# Changes to a minibinder against Pyrococcus furiosus PF1486

A phenylalanine on a β-strand, with valines and a leucine nearby, marks the site studied here on the UPF0212 protein PF1486 from Pyrococcus furiosus. The binder was a helical miniprotein of 87 residues. All structures and outcomes below are a model's predictions, and none was checked by experiment.

Target sequence: MGDYIVVLEAPIVVKDVESVEEAIEKAVNKVVSALEREKLDFVRVELGYSQCPVCGAHFESAFVVGNVGLVGIYLTLKVFNAQSLEHAERIAKAVVGKALKKVPLKLFEIKELHNGREGGGITFEEEYQG

Starting binder: NDLKDVFDEGIKLFDPKTAKKLKKLFDLVEDFSVNQWNFFMRGLEMIALVRKGKGSKKDYKRALEIIKAVFKDKPEKDEKKVIKVLQ

The two are predicted to dock like this:
Amino acid sequence: MGDYIVVLEAPIVVKDVESVEEAIEKAVNKVVSALEREKLDFVRVELGYSQCPVCGAHFESAFVVGNVGLVGIYLTLKVFNAQSLEHAERIAKAVVGKALKKVPLKLFEIKELHNGREGGGITFEEEYQG
Amino acid sequence: NDLKDVFDEGIKLFDPKTAKKLKKLFDLVEDFSVNQWNFFMRGLEMIALVRKGKGSKKDYKRALEIIKAVFKDKPEKDEKKVIKVLQ
């Protein structure tokens, strides 16, 4: 049993956008609103970054093709009393996936916490939604 | 599938015959991270521009290099299928 901090990457698709800035705004608003409806306001939302696989330069994780945008959003949450790292990942994906239906969440980063239960999170034994 | 909508928009940049071939390859990229999607789609866009005469040989080679790098953790056969359509 352990406590974990889990960072998930959420690929958020937005339509009817004309700029990367508009795509980012719509994607962040969509994620924040979805999390609030599920009372997951303890989940931290951050714009992701992309790194060129050839030159190593960093960019905001957002692009637009036609009028469709794809924005990478990092979602950070604490998972308490998980049985393992893999269990914490599954719990994080289940909890966030309830808010972000049809979004294929990927594990971006995970680490074990030592005495870091401040700031809220989700406890496996009591998967309470509210 | 929302990621399919992104893919479908990107392949529209190509002639219909090339777009039809690329559409059959969605399964090879479906599980990409957003970073992989970003640079795959940027690479596709540059290649489409070069095919329309709006880029250089250097731009073409760089776009192919980026796409190959995106596939580094995939089976070599998957990379080859995509590169074959783009060349």

At the start, binder helices 1 and 3 lay against the target's strands, including that phenylalanine, F63, while helix 4 met the target loop carrying P53 and V54. Each step was made on the best design so far and compared with it. Residues belong to the binder unless assigned to the target.

## Step 1: L3W, S33R and V34N

Together, L3W, S33R and V34N gave a predicted loss. R33 formed a salt bridge with target E9, and N34 added a hydrogen bond to it. However, N34 gave up target L70 and G72, and W3 left target P11 and L70 for P104. The polar bonds may not have repaid the lost nonpolar packing.

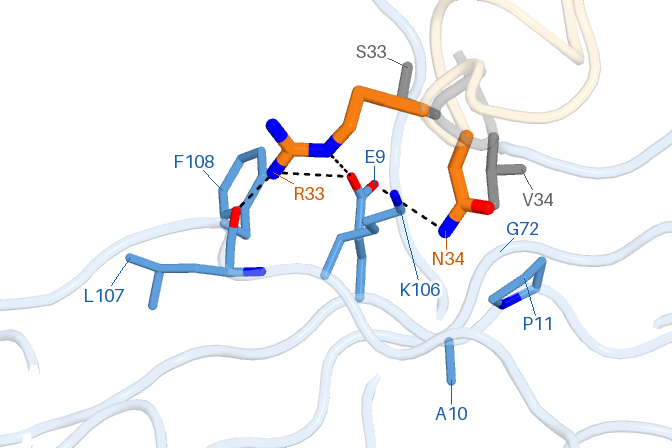
V34N and S33R near target E9, P11 and K106, with old side chains gray, new ones orange and target residues blue. The close-ups each come from a single predicted structure, whose polar contacts are dashed; some don't hold up in repeat predictions, and the text doesn't count them.

## Step 2: G10F, E65S and I66Y

The combination of G10F, E65S and I66Y was expected to hurt. F10 reached target F63 and V65, and Y66 in helix 4 met target C52 and V54, but the shorter S65 nearly lost V54. V34 also came off target L70. Added aromatic contact did not ensure a better design.

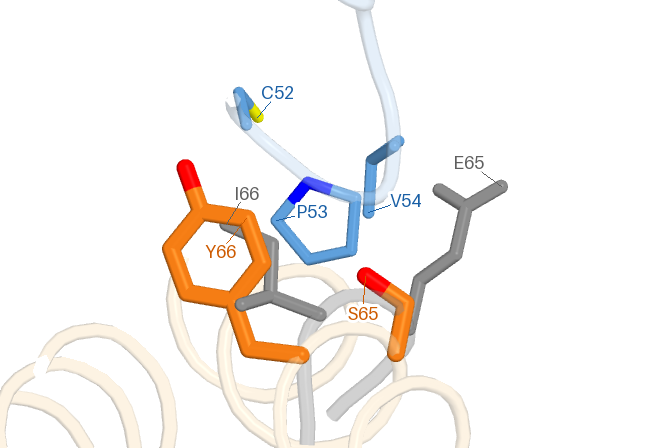
I66Y and E65S beside target C52, P53 and V54.

## Step 3: W37L

W37L in helix 3 was predicted to be tolerated, without a gain. Leucine rested on target L70 as tryptophan had, suggesting that a smaller nonpolar side chain suffices there. W37 was retained.

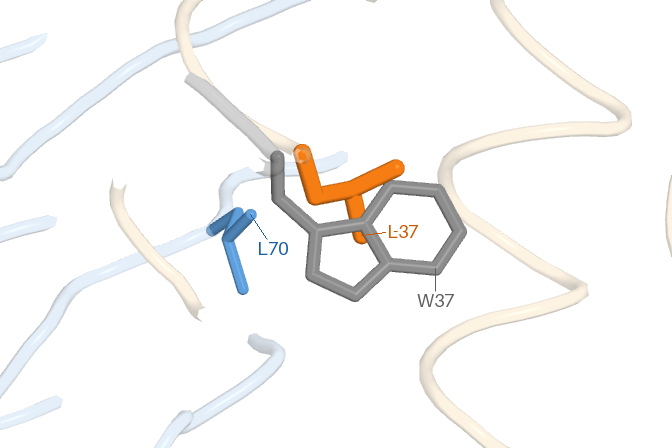
W37L next to target L70.

## Step 4: E9L, V34R and I66F

A large predicted loss followed E9L, V34R and I66F. The model could not place the binder reliably, so contacts offer no explanation. Putting a long, charged arginine where valine had met target P11 and L70 may have contributed.

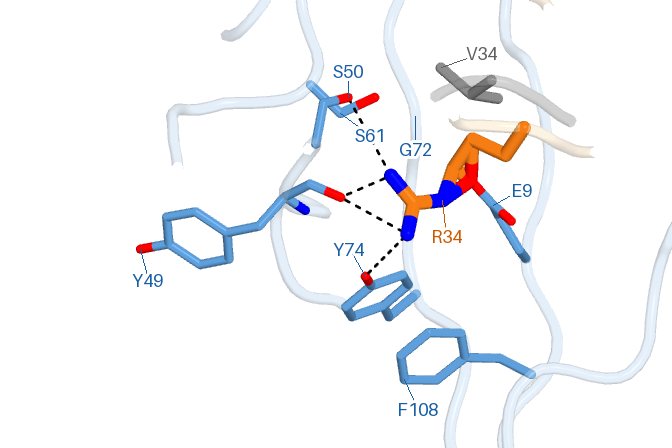
V34R with target E9, Y49, S50 and S61.

## Step 5: D2K, E9G and V34L

D2K, E9G and V34L were jointly predicted to be damaging. K2 brought a positive charge close to target K30, and G9 lost the packing on target V65 and V68. L34 kept valine's packing partners but not its backbone hydrogen bond to target E9. Repulsion, the missing bond or glycine's weak support of a helix could each have mattered.

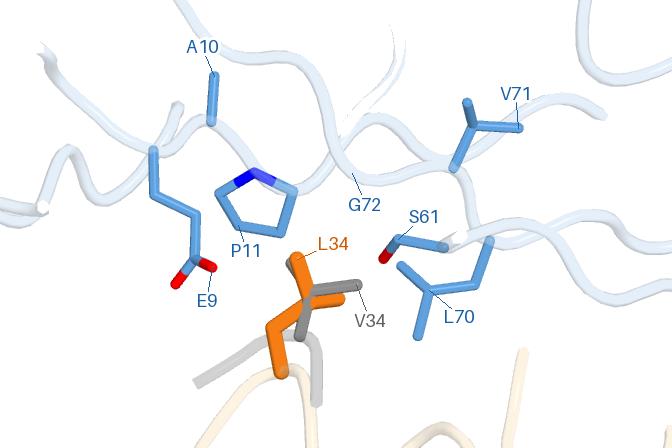
V34L among target E9, P11, L70 and G72.

## Step 6: E9P, L13V and V34M

No clear difference was predicted for E9P, L13V and V34M. In helix 1, P9 still touched target V65, while position 13 lost only a marginal contact. M34 preserved valine's packing and backbone bond and extended to target V71, so a flexible nonpolar chain appeared to fit. The changes were not kept.

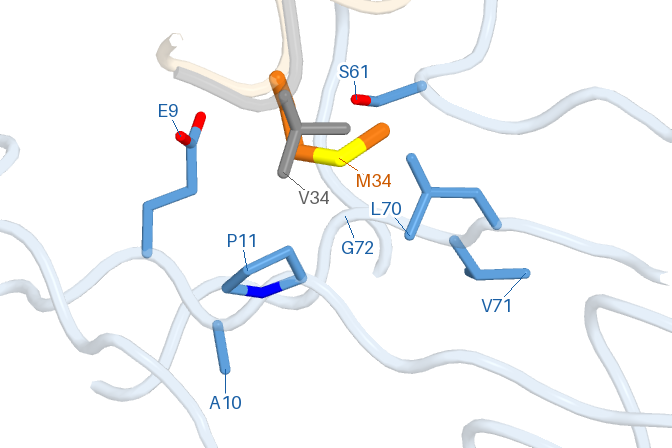
V34M among target E9, P11, L70 and V71.

## Step 7: L3N, F39W and M41F

L3N, F39W and M41F were expected to hurt severely. W39 hydrogen-bonded to target S50 and the Q51 backbone, and F41 stayed on target F63. The polar N3, however, lost leucine's packing on target P11 and L70, and V34 lost both L70 and its backbone bond to target E9. Weaker anchoring on the strands is a plausible cause.

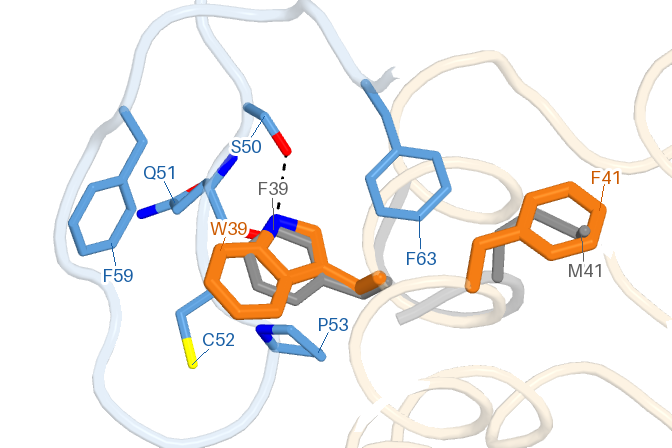
F39W and M41F with target Q51, P53, F59 and F63.

## Step 8: V34R

On its own, V34R produced a predicted loss. Arginine made a salt bridge with target E9 and hydrogen bonds to target S50, S61 and the Y49 backbone. It gave up target P11 and L70 and the backbone bond to E9, which were apparently worth more. The loss was smaller than in step 4, implying that the other changes there also contributed.

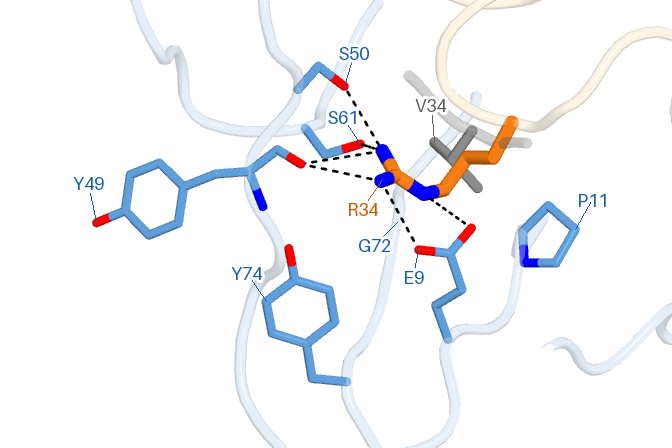
V34R near target E9, P11, S50 and S61.

## Step 9: E9A

E9A in helix 1 was expected neither to help nor to hurt, and was not adopted. Alanine kept target V68 and lost V65. The glutamate's charge seemed to offer little against these valines.

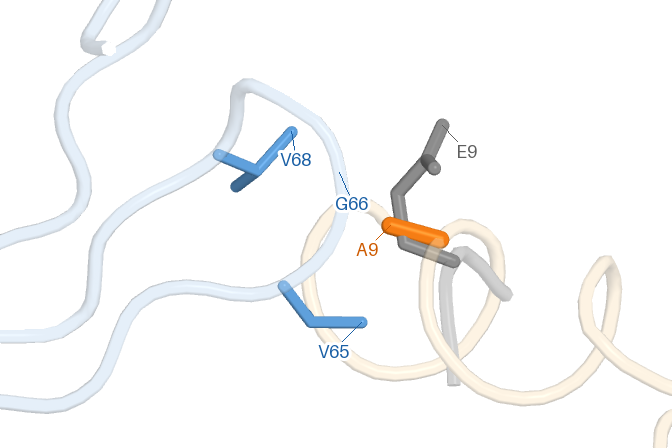
E9A beside target V65, G66 and V68.

## Step 10: S33T

The loop change S33T was predicted to be neutral. Threonine's extra methyl group turned a glancing contact with target K106 into packing, with no evident benefit, and S33 stayed.

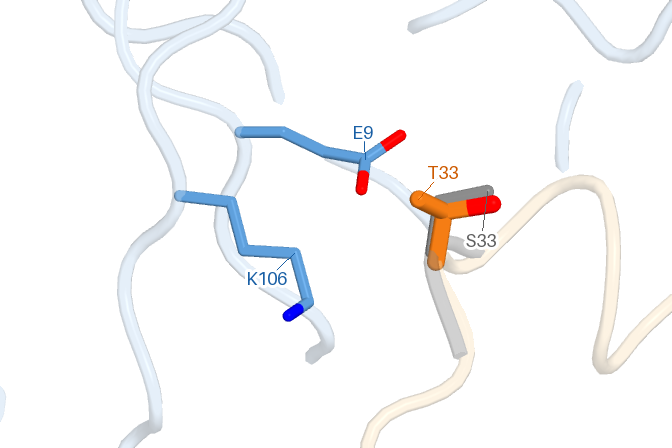
S33T near target E9 and K106.

## Step 11: N38I

N38I gave a predicted gain and became the best design so far. Asparagine in helix 3 had lain against target F63, whereas isoleucine settled on target S61, A62 and L70. R42 now covered F63, and V6 shifted from F63 to L70. A branched side chain probably fitted this largely nonpolar surface better than an amide, which is costly to bury without hydrogen bonds.

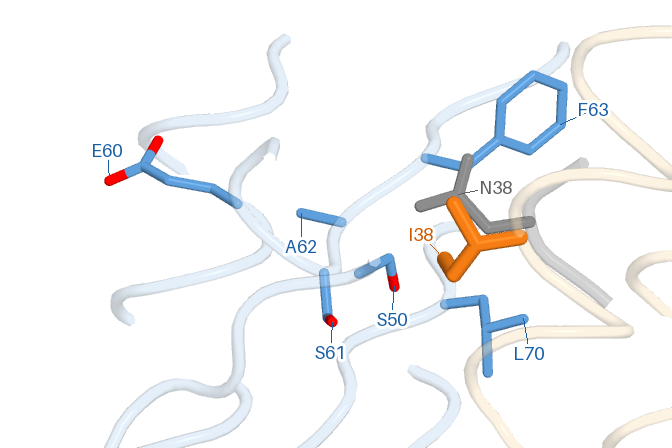
N38I with target S61, A62, F63 and L70.

## Step 12: V6L, F39N and I66V

V6L, F39N and I66V were together predicted to be advantageous, and all were carried forward. The longer L6 exchanged target V13 for V68 while keeping L70. N39 gave up phenylalanine's broad packing but held target P53 and hydrogen-bonded to the target Q51 backbone. V66 moved from target C52 to P53 and V54, and I38 reached target F59, possibly using space that the ring had vacated. No single change can be credited.

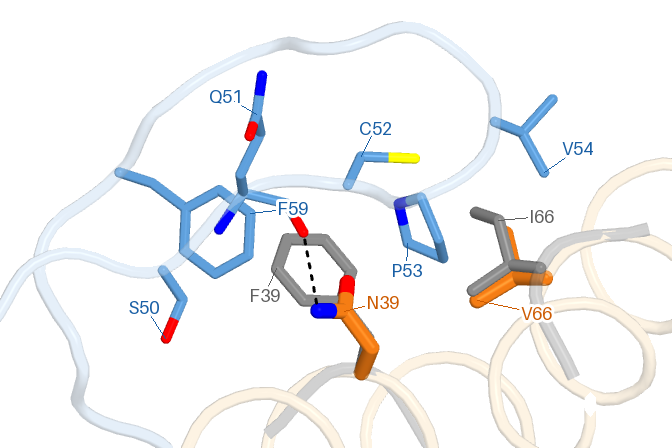
F39N and I66V beside target Q51, P53, V54 and F59.

## Step 13: R42I

Neither gain nor loss was predicted for R42I. Isoleucine lay on target F59 and F63 just as arginine had, suggesting that these rings needed hydrocarbon contact more than a charge. R42 remained.

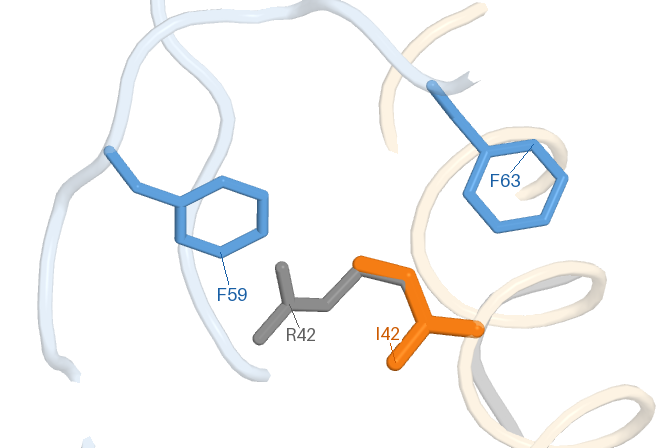
R42I against target F59 and F63.

## Step 14: I38T

I38T was predicted to be tolerated but did not displace isoleucine. Threonine lost target A62, F63 and L70, kept F59, and gained S61 and a hydrogen bond to target S50. That bond may have offset the lost packing. Both residues are β-branched, so shape may matter here as much as hydrophobicity.

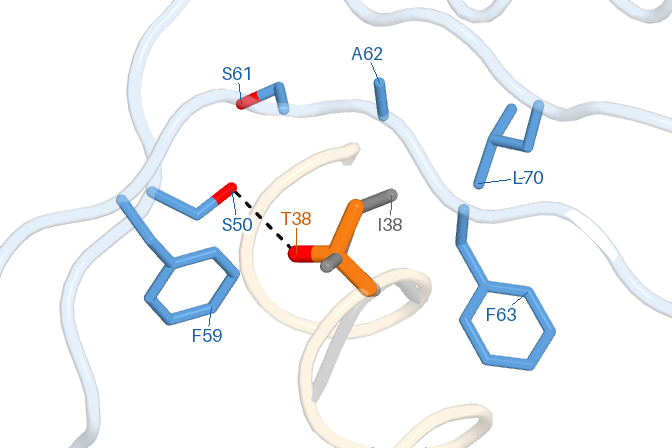
I38T with target S50, F59, S61 and F63.

## Step 15: E9M

With E9M, the prediction was essentially unchanged. Methionine added target V65 and G66 to the existing V68 contact, but extra packing here seemed to count for little. It was not kept.

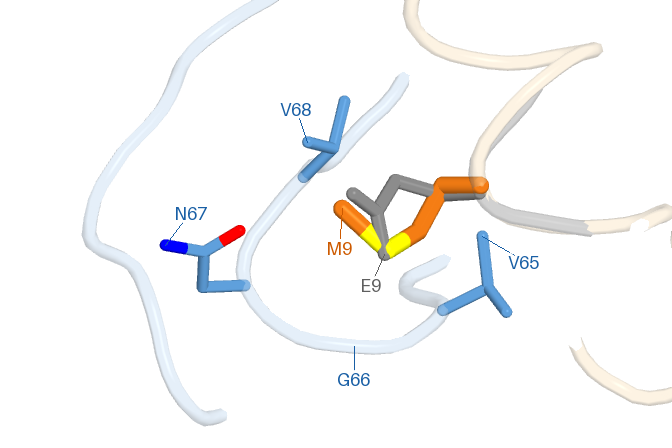
E9M along target V65, G66 and V68.

## Step 16: E9A, D31Q and E45Q

E9A, D31Q and E45Q, which removed three negative charges, were expected to make little difference. A9 touched target V65 and V68. Q31 kept the bond to target K106, which ran through the backbone, and Q45 stayed on target F63 while bonding to the target V64 backbone. None of these charges appeared essential, and the best design so far stood.

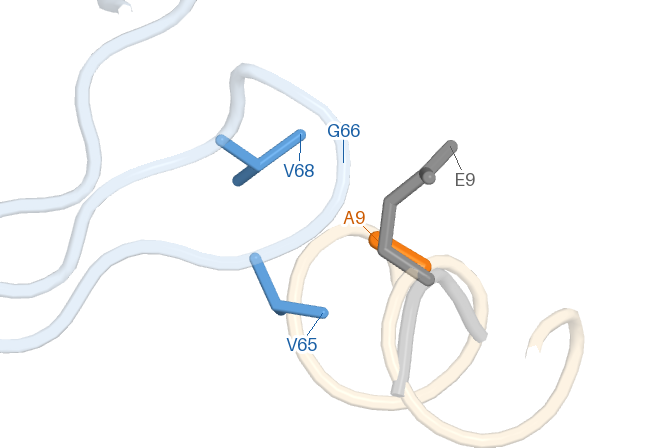
E9A next to target V65, G66 and V68.

## Step 17: D5G, I38F and N39G

The set of D5G, I38F and N39G brought a predicted loss. F38 spread more widely over the target, reaching S50, V71 and G72. G5 lost the salt bridge to target K15, however, and G39 lost target Q51 and P53. The glycines may also have loosened their helices, so the effect of F38 itself remained unresolved.

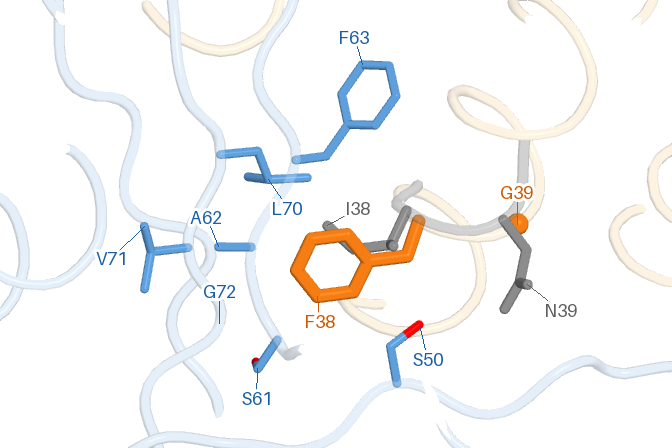
I38F and N39G with target S50, F63, L70 and G72.

## The final design

The best design overall came from step 12 and carried V6L, N38I, F39N and I66V. It was a large predicted gain over the start, with a confidently modelled interface.

Final binder: NDLKDLFDEGIKLFDPKTAKKLKKLFDLVEDFSVNQWINFMRGLEMIALVRKGKGSKKDYKRALEVIKAVFKDKPEKDEKKVIKVLQ

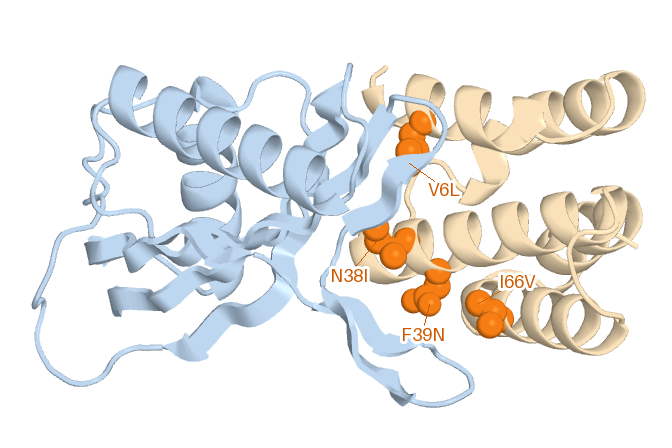
The final complex, with the target pale blue, the binder pale orange and side chains that differ from the start as orange spheres.

## What the predictions favor

The predictions favored nonpolar coverage of target P11, F59, F63 and L70, carried mainly by binder positions 3, 6, 34, 37 and 38. Position 38 suited a compact branched residue, either isoleucine or threonine. Position 34 suited valine or possibly methionine, with its backbone bond to target E9 intact. Leucines at 3 and 6 and tryptophan or leucine at 37 completed this surface.

Around it, the favored design paired D5 with target K15, N39 with the target Q51 backbone, and V66 with target P53 and V54. Positions 9, 31, 33, 42 and 45 accepted substitutions without predicted benefit.

The clearest change to avoid was arginine at 34. Replacing L3, placing lysine near target K30, introducing helix glycines and putting aromatics at 66 were also associated with predicted losses, though only in combination with other changes.